The target is a bacterial polymerase beta nucleotidyltransferase domain-containing protein; the sequence shown may be one domain of it. The binder is an antibody Fv with a heavy chain (HC) and a light chain (LC). Residues are numbered sequentially along each chain, not by an antibody scheme.

Target: MPGKLLKEAKLKKQILKIIFRHIPKETCTIFLFGSLAQNKAYPSSDIDIGIVRDQALKNSLLVKIKQELEQVKTLRDIDVVDFSSIQDKDFLKIALKEVKIWHQTSRSRLDLNNLKKLIAG

Starting design, HC then LC: VH: QVQLQQSDAELVKPGASVKISCKASGYNFSLRLMHWAKQKPEQGLEWIGYIDPRYGETKYNEKFKGKATLTADKSSSTAYMQLNSLTSEDSAVYFCKRGSKVHWGQGTTLTVSS VL: DIQMTQSPASLSVSVGETVTITCRASENINDNLAWYQQKQGKSPQLLVYAASNLADGVPSRFSGSGSGTQYSLKINSLQSEDFGSYYCQHNDVMILTFGGGTRLEIK

Backbone model:
């Protein structure tokens, strides 16, 4: 079964490779959220990937990333959410409550922290 | 567990409208497109369109523009498809489908009969 | 719009035979193709994703192959539970395109 525990690291690597083909890795924080980040996942649970940057992604770029992710060898549905474009504060509070950081730089950490401050206030 | 529970079978008169529901559970409803498909008896599947529940954005197969209207209610995690001006050609099983691979609703049979 | 042409439309075969079902896309779909099995009165069940990867629990007598515009589902040594309908599907994230289907019947 694609998505076994040992395969999670391989899935992460594949997903990040696809994202970084389109987004400079120095500019973004990439994190897992949803049931997998909360350790409440079933074997068929989705892979929910969040992206935070100082600016929102163009929709066409996000669509291209999603299209390429269909080639990852997993039965799980993968989605990518641009948290820099979300206005729904209630969703942001719930989704950002428990995340698992997959990639972050010292520079990009500020964007996620700023977003968390904005929804706390 | 992801579940898509569709509303019960409908028997309706020609010219009427019907609203079919698809209640989602086991995932964040706002994060996934909800697709709809039509299957006439003994025939193949046709894609109707999708709704993005977060923004209310829709896209329709041209064949179904004006026939189908897709909506979503985030508070109840339910997607809806309204079919208007029903004819016998609309008699079919209608499925909701989340994502690209595994998760389908059980189907809703619509019978349009005079 | 991408079109999927699936053949044959129907096939009458015996248990133990080998069957091949094909889908042709109107343009390159980069292996974004799934195969589904549908039993009468049920929703479709995934067999193959990304052209060649078997879904969990699918018997190894099923295999998917192809690339570009031409794809195939092969069923070796057909079993009685394999009768039903089969569909290919292309997924362009936002648009789903189904093949016309293949009804596989017992001879």
């Amino acid at each position: 079964m694609p998505g076994k525990l040992l395969k999670e690291a391989k899935l992460k690597k594949q997903i990040l490779k696809i994202i970084f083909r389109h987004i400079p890795k120095e500019t973004c924080t990439i994190f897992l959220f949803g049931s997998l980040a909360q350790n409440k996942a079933y074997p068929s649970s989705d892979i929910d990937i969040g992206i935070v940057r100082d600016q929102a992604l163009k929709n066409s770029l996000l669509v291209k990333i999603k299209q390429e992710l269909e080639q990852v060898k997993t039965l799980r549905d993968i989605d990518v959410v641009d948290f820099s474009s979300i206005q729904d504060k209630d969703f942001l509070k719930i989704a950002l409550k428990e995340v698992k950081i997959w990639h972050q730089t010292s520079r990009s950490r500020l964007d996620l922290n700023n977003l968390k401050k904005l929804i706390a206030g | 567990q992801v579940q898509l529970q569709q509303s019960d079978a409908e028997l309706v008169k020609p010219g009427a409208s019907v609203k079919i529901s698809c209640k989602a559970s086991g995932y964040n409803f706002s994060l996934r497109l909800m697709h709809w498909a039509k299957q006439k008896p003994e025939q193949g599947l046709e894609w109707i369109g999708y709704i993005d529940p977060r923004y209310g954005e829709t896209k329709y197969n041209e064949k179904f523009k004006g026939k189908a209207t897709l909506t979503a209610d985030k508070s109840s995690s339910t997607a809806y498809m309204q079919l208007n001006s029903l004819t016998s050609e609309d008699s079919a099983v209608y499925f909701c489908k989340r994502g690209s691979k595994v998760h389908w609703g059980q189907g809703t049979t619509l019978t349009v009969s005079s | 719009d991408i079109q999927m042409t699936q053949s044959p439309a129907s096939l009458s075969v015996s248990v133990g035979e080998t069957v091949t079902i094909t889908c042709r896309a109107s343009e390159n779909i980069n292996d974004n193709l799934a195969w589904y099995q549908q039993k009468q009165g049920k929703s479709p069940q995934l067999l193959v994703y990304a052209a060649s990867n078997l879904a969990d629990g699918v018997p190894s007598r099923f295999s998917g192959s192809g690339s570009g515009t031409q794809y195939s589902l092969k069923i070796n040594s057909l079993q009685s539970e394999d009768f039903g309908s089969y569909y290919c599907q292309h997924n362009d994230v936002m648009i789903l395109t189904f093949g016309g289907g293949t009804r596989l019947e017992i001879k």

Every structure and outcome here is computed: a structure prediction model's rating of the interface, not an assay, decides how each mutant fares.

In the starting model, HC Arg32 and Arg98 form salt bridges with an acidic cluster on the target: Asp46, Asp48 and Asp79 for Arg32, Asp46 and Asp77 for Arg98. Asp48 and Asp79 are on strands, Asp46 and Asp77 in loops. Beside them, HC Leu31 rests on the target's Phe33, Val81 and Phe91. The LC covers a neighboring loop and helix: Tyr49 lies on Lys73, Thr74 and Leu75, while Asn32 and Asn91 hydrogen-bond to Gln71 and Glu70. This is the working design at the outset.

## HC K101S + LC N91H

Does the binder bind the target better with K101S in CDR-H3 and N91H in CDR-L3? In the working design, HC Lys101 hydrogen-bonds to the backbone of the target's Thr74 and rests on Leu75, and LC Asn91 hydrogen-bonds to Glu70.

No, worse, by prediction. The model places neither new side chain reliably, so the contacts cannot say which substitution is at fault. One plausible factor is that serine is shorter than lysine and carries no charge. The working design is unchanged.

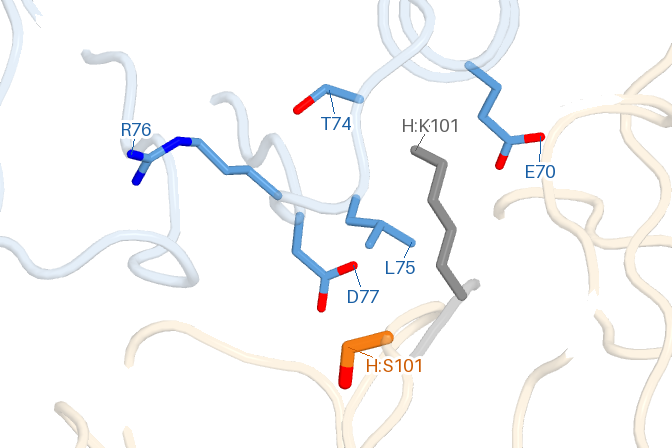
HC K101S, with the old side chain in gray, the new one in orange and the target's Glu70, Thr74, Leu75, Arg76 and Asp77 in blue. Throughout, dashed lines are the polar contacts of just the one model drawn; the discussion ignores those that don't recur across predictions.

## HC V102T + LC N32G

True or false: the mutant with V102T in CDR-H3 and N32G in CDR-L1 binds the target less tightly than the working design does? HC Val102 only grazes the target's Leu75, whereas LC Asn32 hydrogen-bonds to Gln71.

True; it is predicted to bind less tightly. Neither new residue has a trustworthy position. Glycine has no side chain to replace asparagine's hydrogen bond, which may contribute, but the two substitutions are not separated. The working design stays as it was.

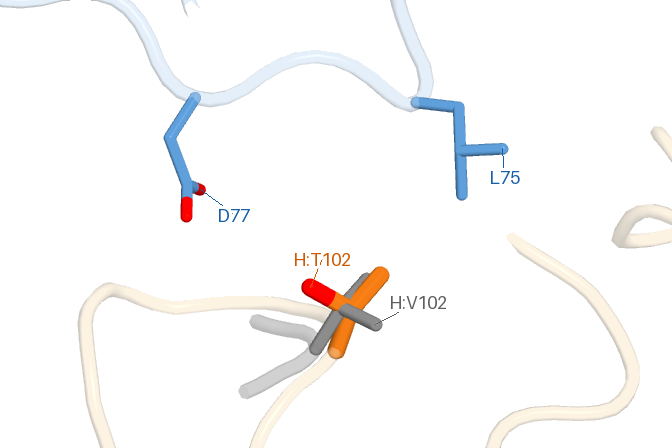
HC V102T, shown with the target's Leu75 and Asp77.

## HC N28P + LC Y49L

Tell me if N28P in CDR-H1 together with Y49L in the LC framework compromises binding. HC Asn28 rests on the target's Phe91. LC Tyr49 covers Lys73, Thr74 and Leu75 and hydrogen-bonds to the backbone of Thr74.

Yes, binding is badly compromised in the prediction. Both new residues are placed without confidence. Leucine is greasy but has neither an aromatic ring nor a hydroxyl, so it probably cannot do tyrosine's double job; the share owed to N28P is unknown. Neither substitution is kept.

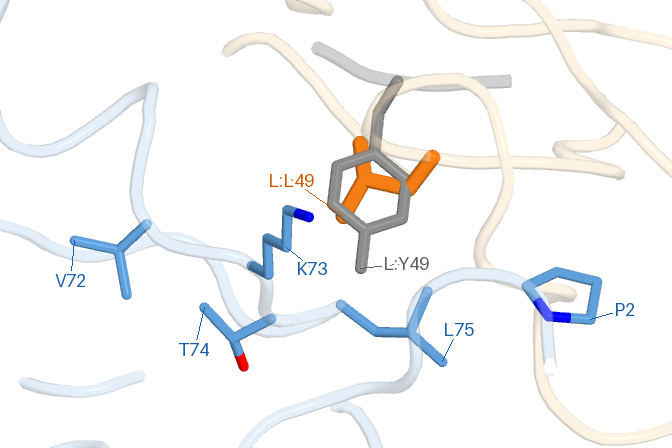
LC Y49L, shown with the target's Pro2, Val72, Lys73, Thr74 and Leu75.

## HC R54L + LC D92F

When comparing with the working design, could you kindly tell me if the mutant with R54L in CDR-H2 and D92F in CDR-L3 has improved binding to the target? HC Arg54 just brushes the target's Val81 and Ile86, and LC Asp92 just brushes Gln67.

Yes, predicted binding has improved. HC Leu54 now sits against Val81 and Phe91, and LC Phe92 against Gln67. Nearby, LC Asn32 gains a hydrogen bond to Gln67, while LC Val93 loses its packing there. A likely reason is that two charged side chains with little to do give way to hydrophobic ones that make real contact, though the pair is tested only together. Both substitutions enter the working design.

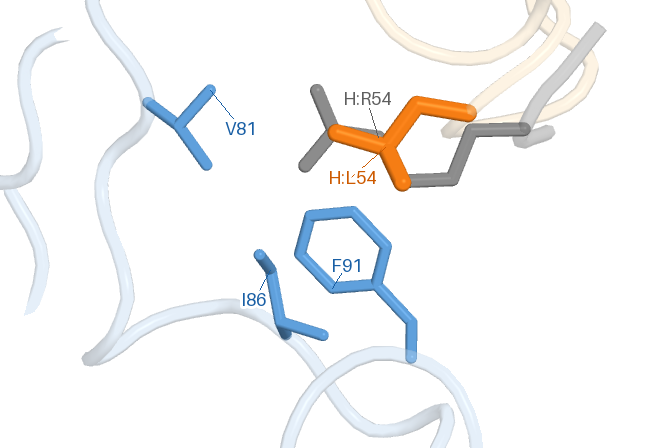
HC R54L, shown with the target's Val81, Ile86 and Phe91.

## HC Y55N + LC M94L

Is the mutant with Y55N in CDR-H2 and M94L in CDR-L3 worth synthesizing if the goal is a stronger predicted interaction? HC Tyr55 lightly touches the target's Asp82, Ser85 and Ile86; LC Met94 packs against Lys66.

Probably not; predicted binding looks about the same. Neither Asn55 nor Leu94 keeps a lasting contact, and LC Ala50 loses its packing on Gln71. The contacts given up perhaps contribute little here. The working design does not change.

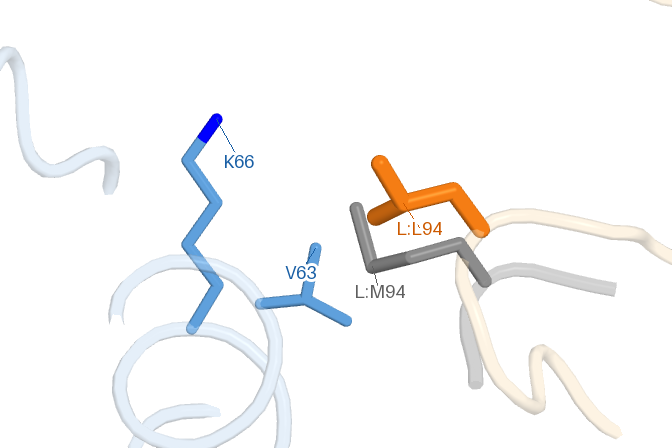
LC M94L, shown with the target's Val63 and Lys66.

## LC N32Q + LC Y49L

Does the binder bind the target better with N32Q and Y49L, both in the LC? Asn32 now hydrogen-bonds to the target's Gln67 and Gln71, and Tyr49 still covers Lys73, Thr74 and Leu75 while bonding to the backbone of Thr74.

No, much worse, according to the model. Neither replacement settles into a dependable position. Glutamine keeps asparagine's amide but is longer, and leucine again lacks tyrosine's ring and hydroxyl; the latter loss may matter more, though this pair cannot prove it. Both substitutions are dropped.

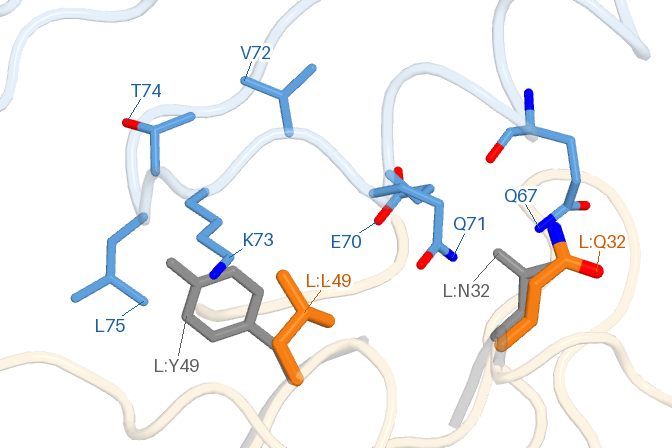
LC Y49L and N32Q, laid onto the earlier design's pose, with the target's Gln67, Glu70, Gln71, Val72, Lys73, Thr74 and Leu75.

## HC Y55W + LC Y49R

True or false: the mutant with Y55W in CDR-H2 and Y49R in the LC framework binds the target less tightly than the working design does? HC Tyr55 has only slight contact with the target's Asp82, Ser85 and Ile86, while LC Tyr49 has its full set with Lys73, Thr74 and Leu75.

True; it is expected to bind far less tightly. The model is unsure where either side chain goes. Arginine offers length and charge but no aromatic ring, which may be what this spot misses; any effect of Trp55 remains unresolved. Nothing is carried forward.

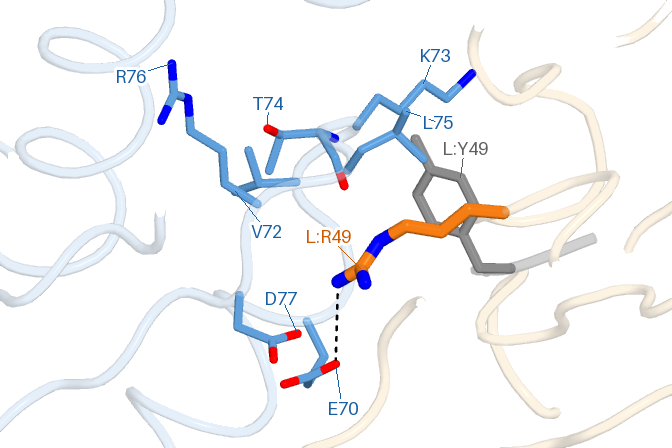
LC Y49R, shown with the target's Glu70, Val72, Lys73, Thr74, Leu75, Arg76 and Asp77.

## HC L31I + LC V93N

Tell me if L31I in CDR-H1 with V93N in CDR-L3 compromises binding. HC Leu31 packs on the target's Phe33, Asp48 and Phe91. LC Val93 uses its own backbone to hydrogen-bond to Gln67.

It doesn't; the prediction has it strengthening binding. HC Ile31 keeps all three contacts and adds Val81, and Leu54 gains Ile86. LC Asn93 keeps the backbone hydrogen bond. Isoleucine probably suits this mostly hydrophobic pocket because it stays greasy at a similar size, but Asn93 may also help. Both substitutions join the working design.

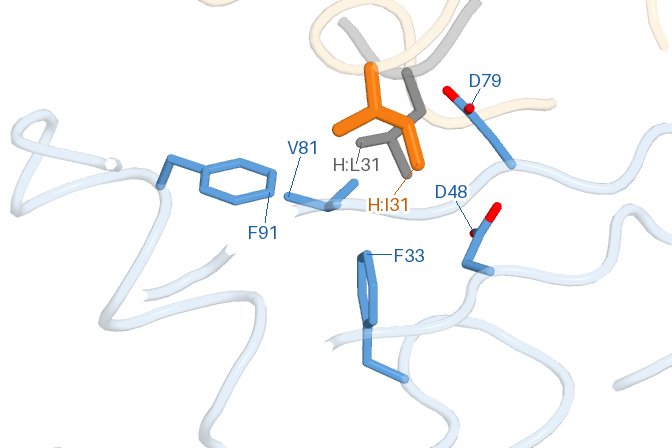
HC L31I, shown with the target's Phe33, Asp48, Asp79, Val81 and Phe91.

## HC D52L

When comparing with the working design, could you kindly tell me if the D52L mutant has improved binding to the target? HC Asp52, in CDR-H2, has no lasting contact with the target.

Yes, predicted binding has improved, and this substitution stands alone. Yet Leu52 makes no lasting contact either, and the model even loses the Arg32 salt bridge to Asp79 and a Tyr55 hydrogen bond to Ser85. The contacts therefore do not explain the gain; removing a negative charge from a binder that faces an acidic cluster is one possibility. D52L is carried forward.

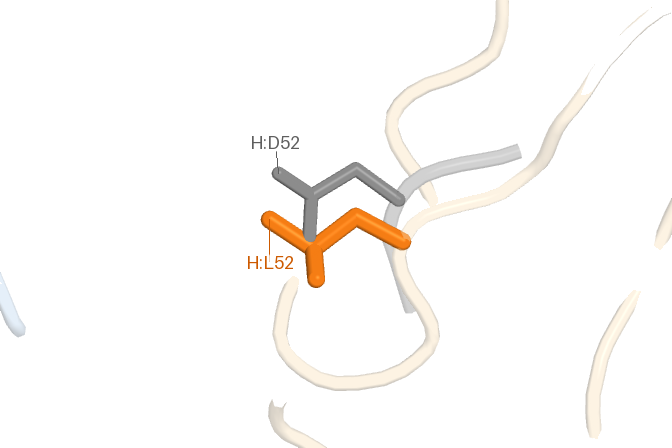
HC D52L, with no target residue close enough to be drawn.

## HC L54W + LC Y49T

Is the mutant with L54W in CDR-H2 and Y49T in the LC framework worth synthesizing if the goal is a stronger predicted interaction? HC Leu54 rests on the target's Ile86 and Phe91; LC Tyr49 holds Lys73, Thr74 and Leu75.

No, it probably binds much worse. Neither new side chain is confidently placed. Threonine keeps a hydroxyl but is small and has no ring, a probable handicap, while tryptophan may be too bulky for leucine's place; the pair leaves the blame shared. The working design keeps Leu54 and Tyr49.

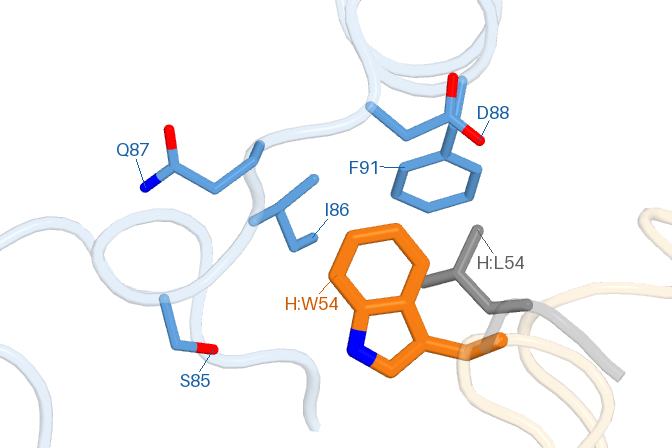
HC L54W, shown with the target's Ser85, Ile86, Gln87, Asp88 and Phe91.

## LC Y49S

Does the binder bind the target better with Y49S alone? LC Tyr49 still packs on the target's Lys73, Thr74 and Leu75 and hydrogen-bonds to the backbone of Thr74.

No, worse, in the model's estimate. Ser49 merely skims Thr74. On the HC, Asn28 gains a hydrogen bond to Asp48 as Ile31 loses its contact there. With no partner to share the blame, the loss traces to position 49, presumably because serine is too small to cover what tyrosine covers. Tyr49 stays.

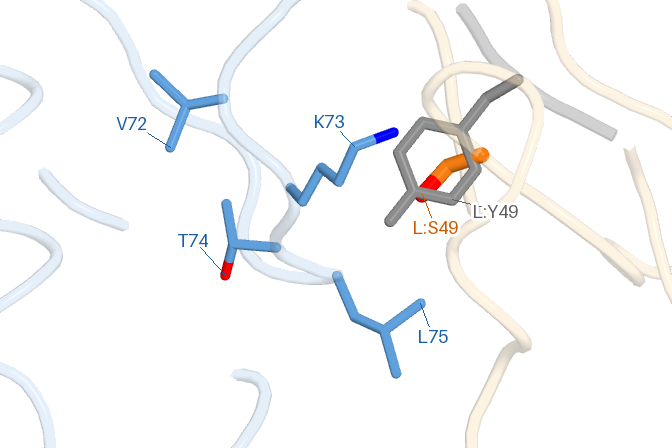
LC Y49S, shown with the target's Val72, Lys73, Thr74 and Leu75.

## HC Y55E + LC M94L

True or false: the mutant with Y55E in CDR-H2 and M94L in CDR-L3 binds the target less tightly than the working design does? HC Tyr55 barely meets the target's Ser85, Ile86 and Gln87, and LC Met94 packs on Lys66.

False; it is predicted to bind more tightly. HC Glu55 packs on Ile86 and Gln87 and hydrogen-bonds to the backbone of Gln87 and Asp88. LC Leu94 reaches Val63 as well as Lys66. HC Lys101 gains a salt bridge with Glu70, though LC Asn91 loses a backbone hydrogen bond to Gln67. The added contacts plausibly account for the gain, without showing which substitution brings it. Both are kept.

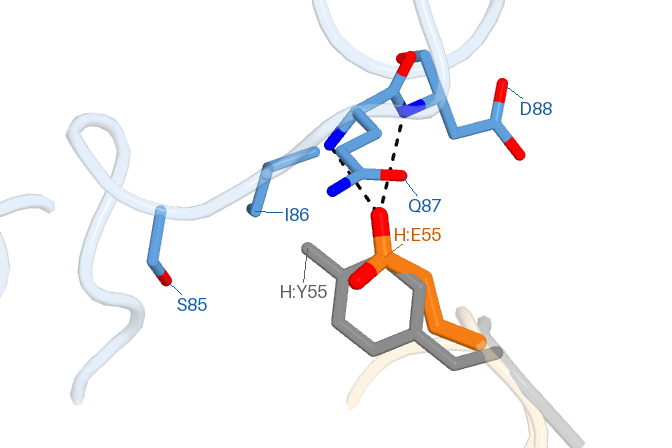
HC Y55E, shown with the target's Ser85, Ile86, Gln87 and Asp88.

## HC I31P + HC L52Y

Tell me if I31P in CDR-H1 plus L52Y in CDR-H2 compromises binding. HC Ile31 packs on the target's Phe33, Asp48, Val81 and Phe91, while Leu52 has no lasting contact.

Yes, binding is compromised in the prediction. Pro31 keeps only Phe91, and Tyr52 just grazes Val81. Arg32 loses its salt bridge to Asp77, and Glu55 loses both hydrogen bonds to the target's backbone. Proline's rigid ring probably fills the pocket less well than isoleucine, though Tyr52 could share responsibility. The working design is unaltered.

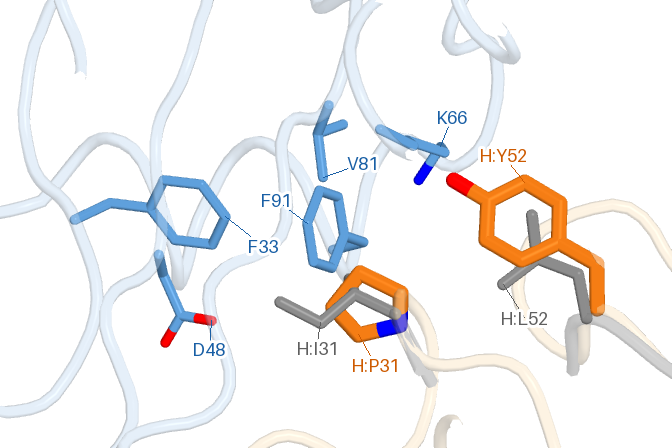
HC I31P and L52Y, shown with the target's Phe33, Asp48, Lys66, Val81 and Phe91.

## HC L52I + LC Y49K

When comparing with the working design, could you kindly tell me if the mutant with L52I in CDR-H2 and Y49K in the LC framework has improved binding to the target? HC Leu52 touches nothing steadily; LC Tyr49 has its usual packing and its hydrogen bond to the backbone of Thr74.

No, predicted binding has declined sharply. Lys49 keeps the hydrogen bond to Thr74 but loses all the packing, and Ile52 remains without contact. HC Arg32 regains a salt bridge to Asp79 but gives up its hydrogen bonds to the backbone of Ile47 and Asp77. At LC 49, the hydrogen bond alone seems insufficient without the aromatic ring. Neither substitution is adopted.

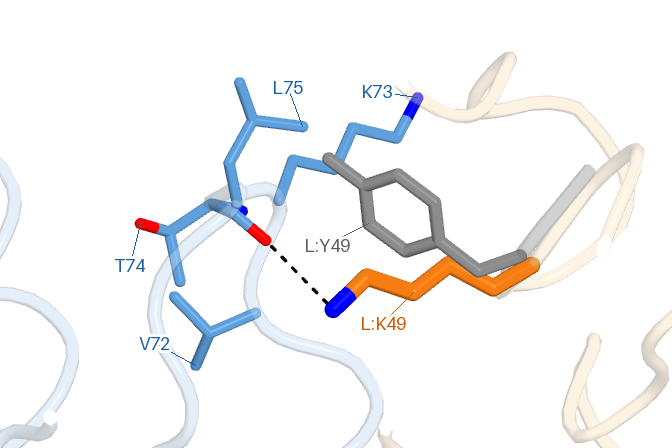
LC Y49K, shown with the target's Val72, Lys73, Thr74 and Leu75.

## HC E55N

Is the E55N mutant worth synthesizing if the goal is a stronger predicted interaction? HC Glu55 packs on the target's Ile86 and Gln87 and hydrogen-bonds to the backbone of Gln87 and Asp88.

Probably not; predicted binding looks about the same. Asn55 holds no lasting contact, and Leu54 loses its packing on Asp88. Asparagine is shorter than glutamate, which may explain the lost reach, but the near-equal outcome suggests that Glu55's contacts add little overall. Glu55 stays in the working design.

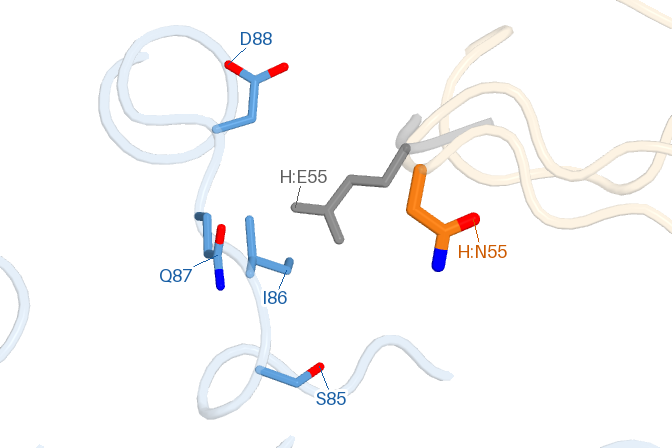
HC E55N, shown with the target's Ser85, Ile86, Gln87 and Asp88.

## The final design

The best design carries HC L31I, D52L, R54L and Y55E with LC D92F, V93N and M94L. It is predicted to bind far better than the starting design.

Final design, HC then LC: VH: QVQLQQSDAELVKPGASVKISCKASGYNFSIRLMHWAKQKPEQGLEWIGYILPLEGETKYNEKFKGKATLTADKSSSTAYMQLNSLTSEDSAVYFCKRGSKVHWGQGTTLTVSS VL: DIQMTQSPASLSVSVGETVTITCRASENINDNLAWYQQKQGKSPQLLVYAASNLADGVPSRFSGSGSGTQYSLKINSLQSEDFGSYYCQHNFNLILTFGGGTRLEIK

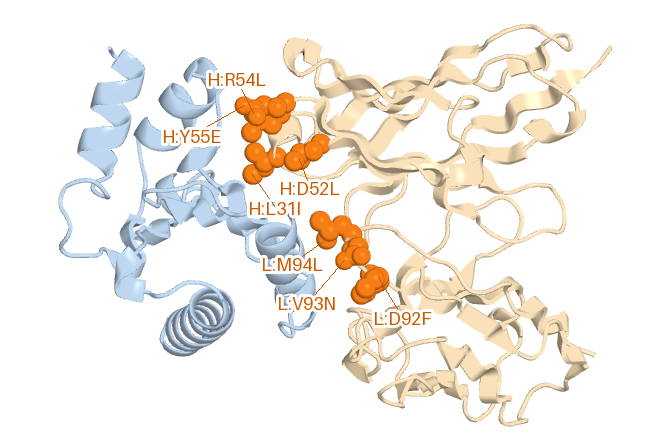
The whole final complex, with the target in pale blue, the binder in pale orange and the side chains that differ from the start as orange spheres.

## What this target wants from a binder

The predictions favor an aromatic side chain with a hydroxyl at LC 49, over the target's Lys73, Thr74 and Leu75. Serine alone weakens predicted binding there, and every mutant carrying leucine, arginine, threonine or lysine is predicted to fare far worse, though always with a partner substitution.

They also favor compact hydrophobic residues at HC 31 and 54, against Phe33, Val81, Ile86 and Phe91. Proline at 31 and tryptophan at 54 look best avoided, with the caution that each is tested in a pair. At HC 52, leucine is favored over aspartate, for reasons the contacts leave open.

HC Arg32 and Arg98 are never substituted, but their salt bridges to the acidic cluster suggest keeping positive charge there. HC Lys101 and LC Asn32 and Asn91 also look worth keeping, on paired evidence only. Phe92, Asn93 and Leu94 on the LC accompany predicted gains without being isolated. HC 55 appears tolerant: glutamate makes more contacts than asparagine, yet the two are predicted to bind about equally well.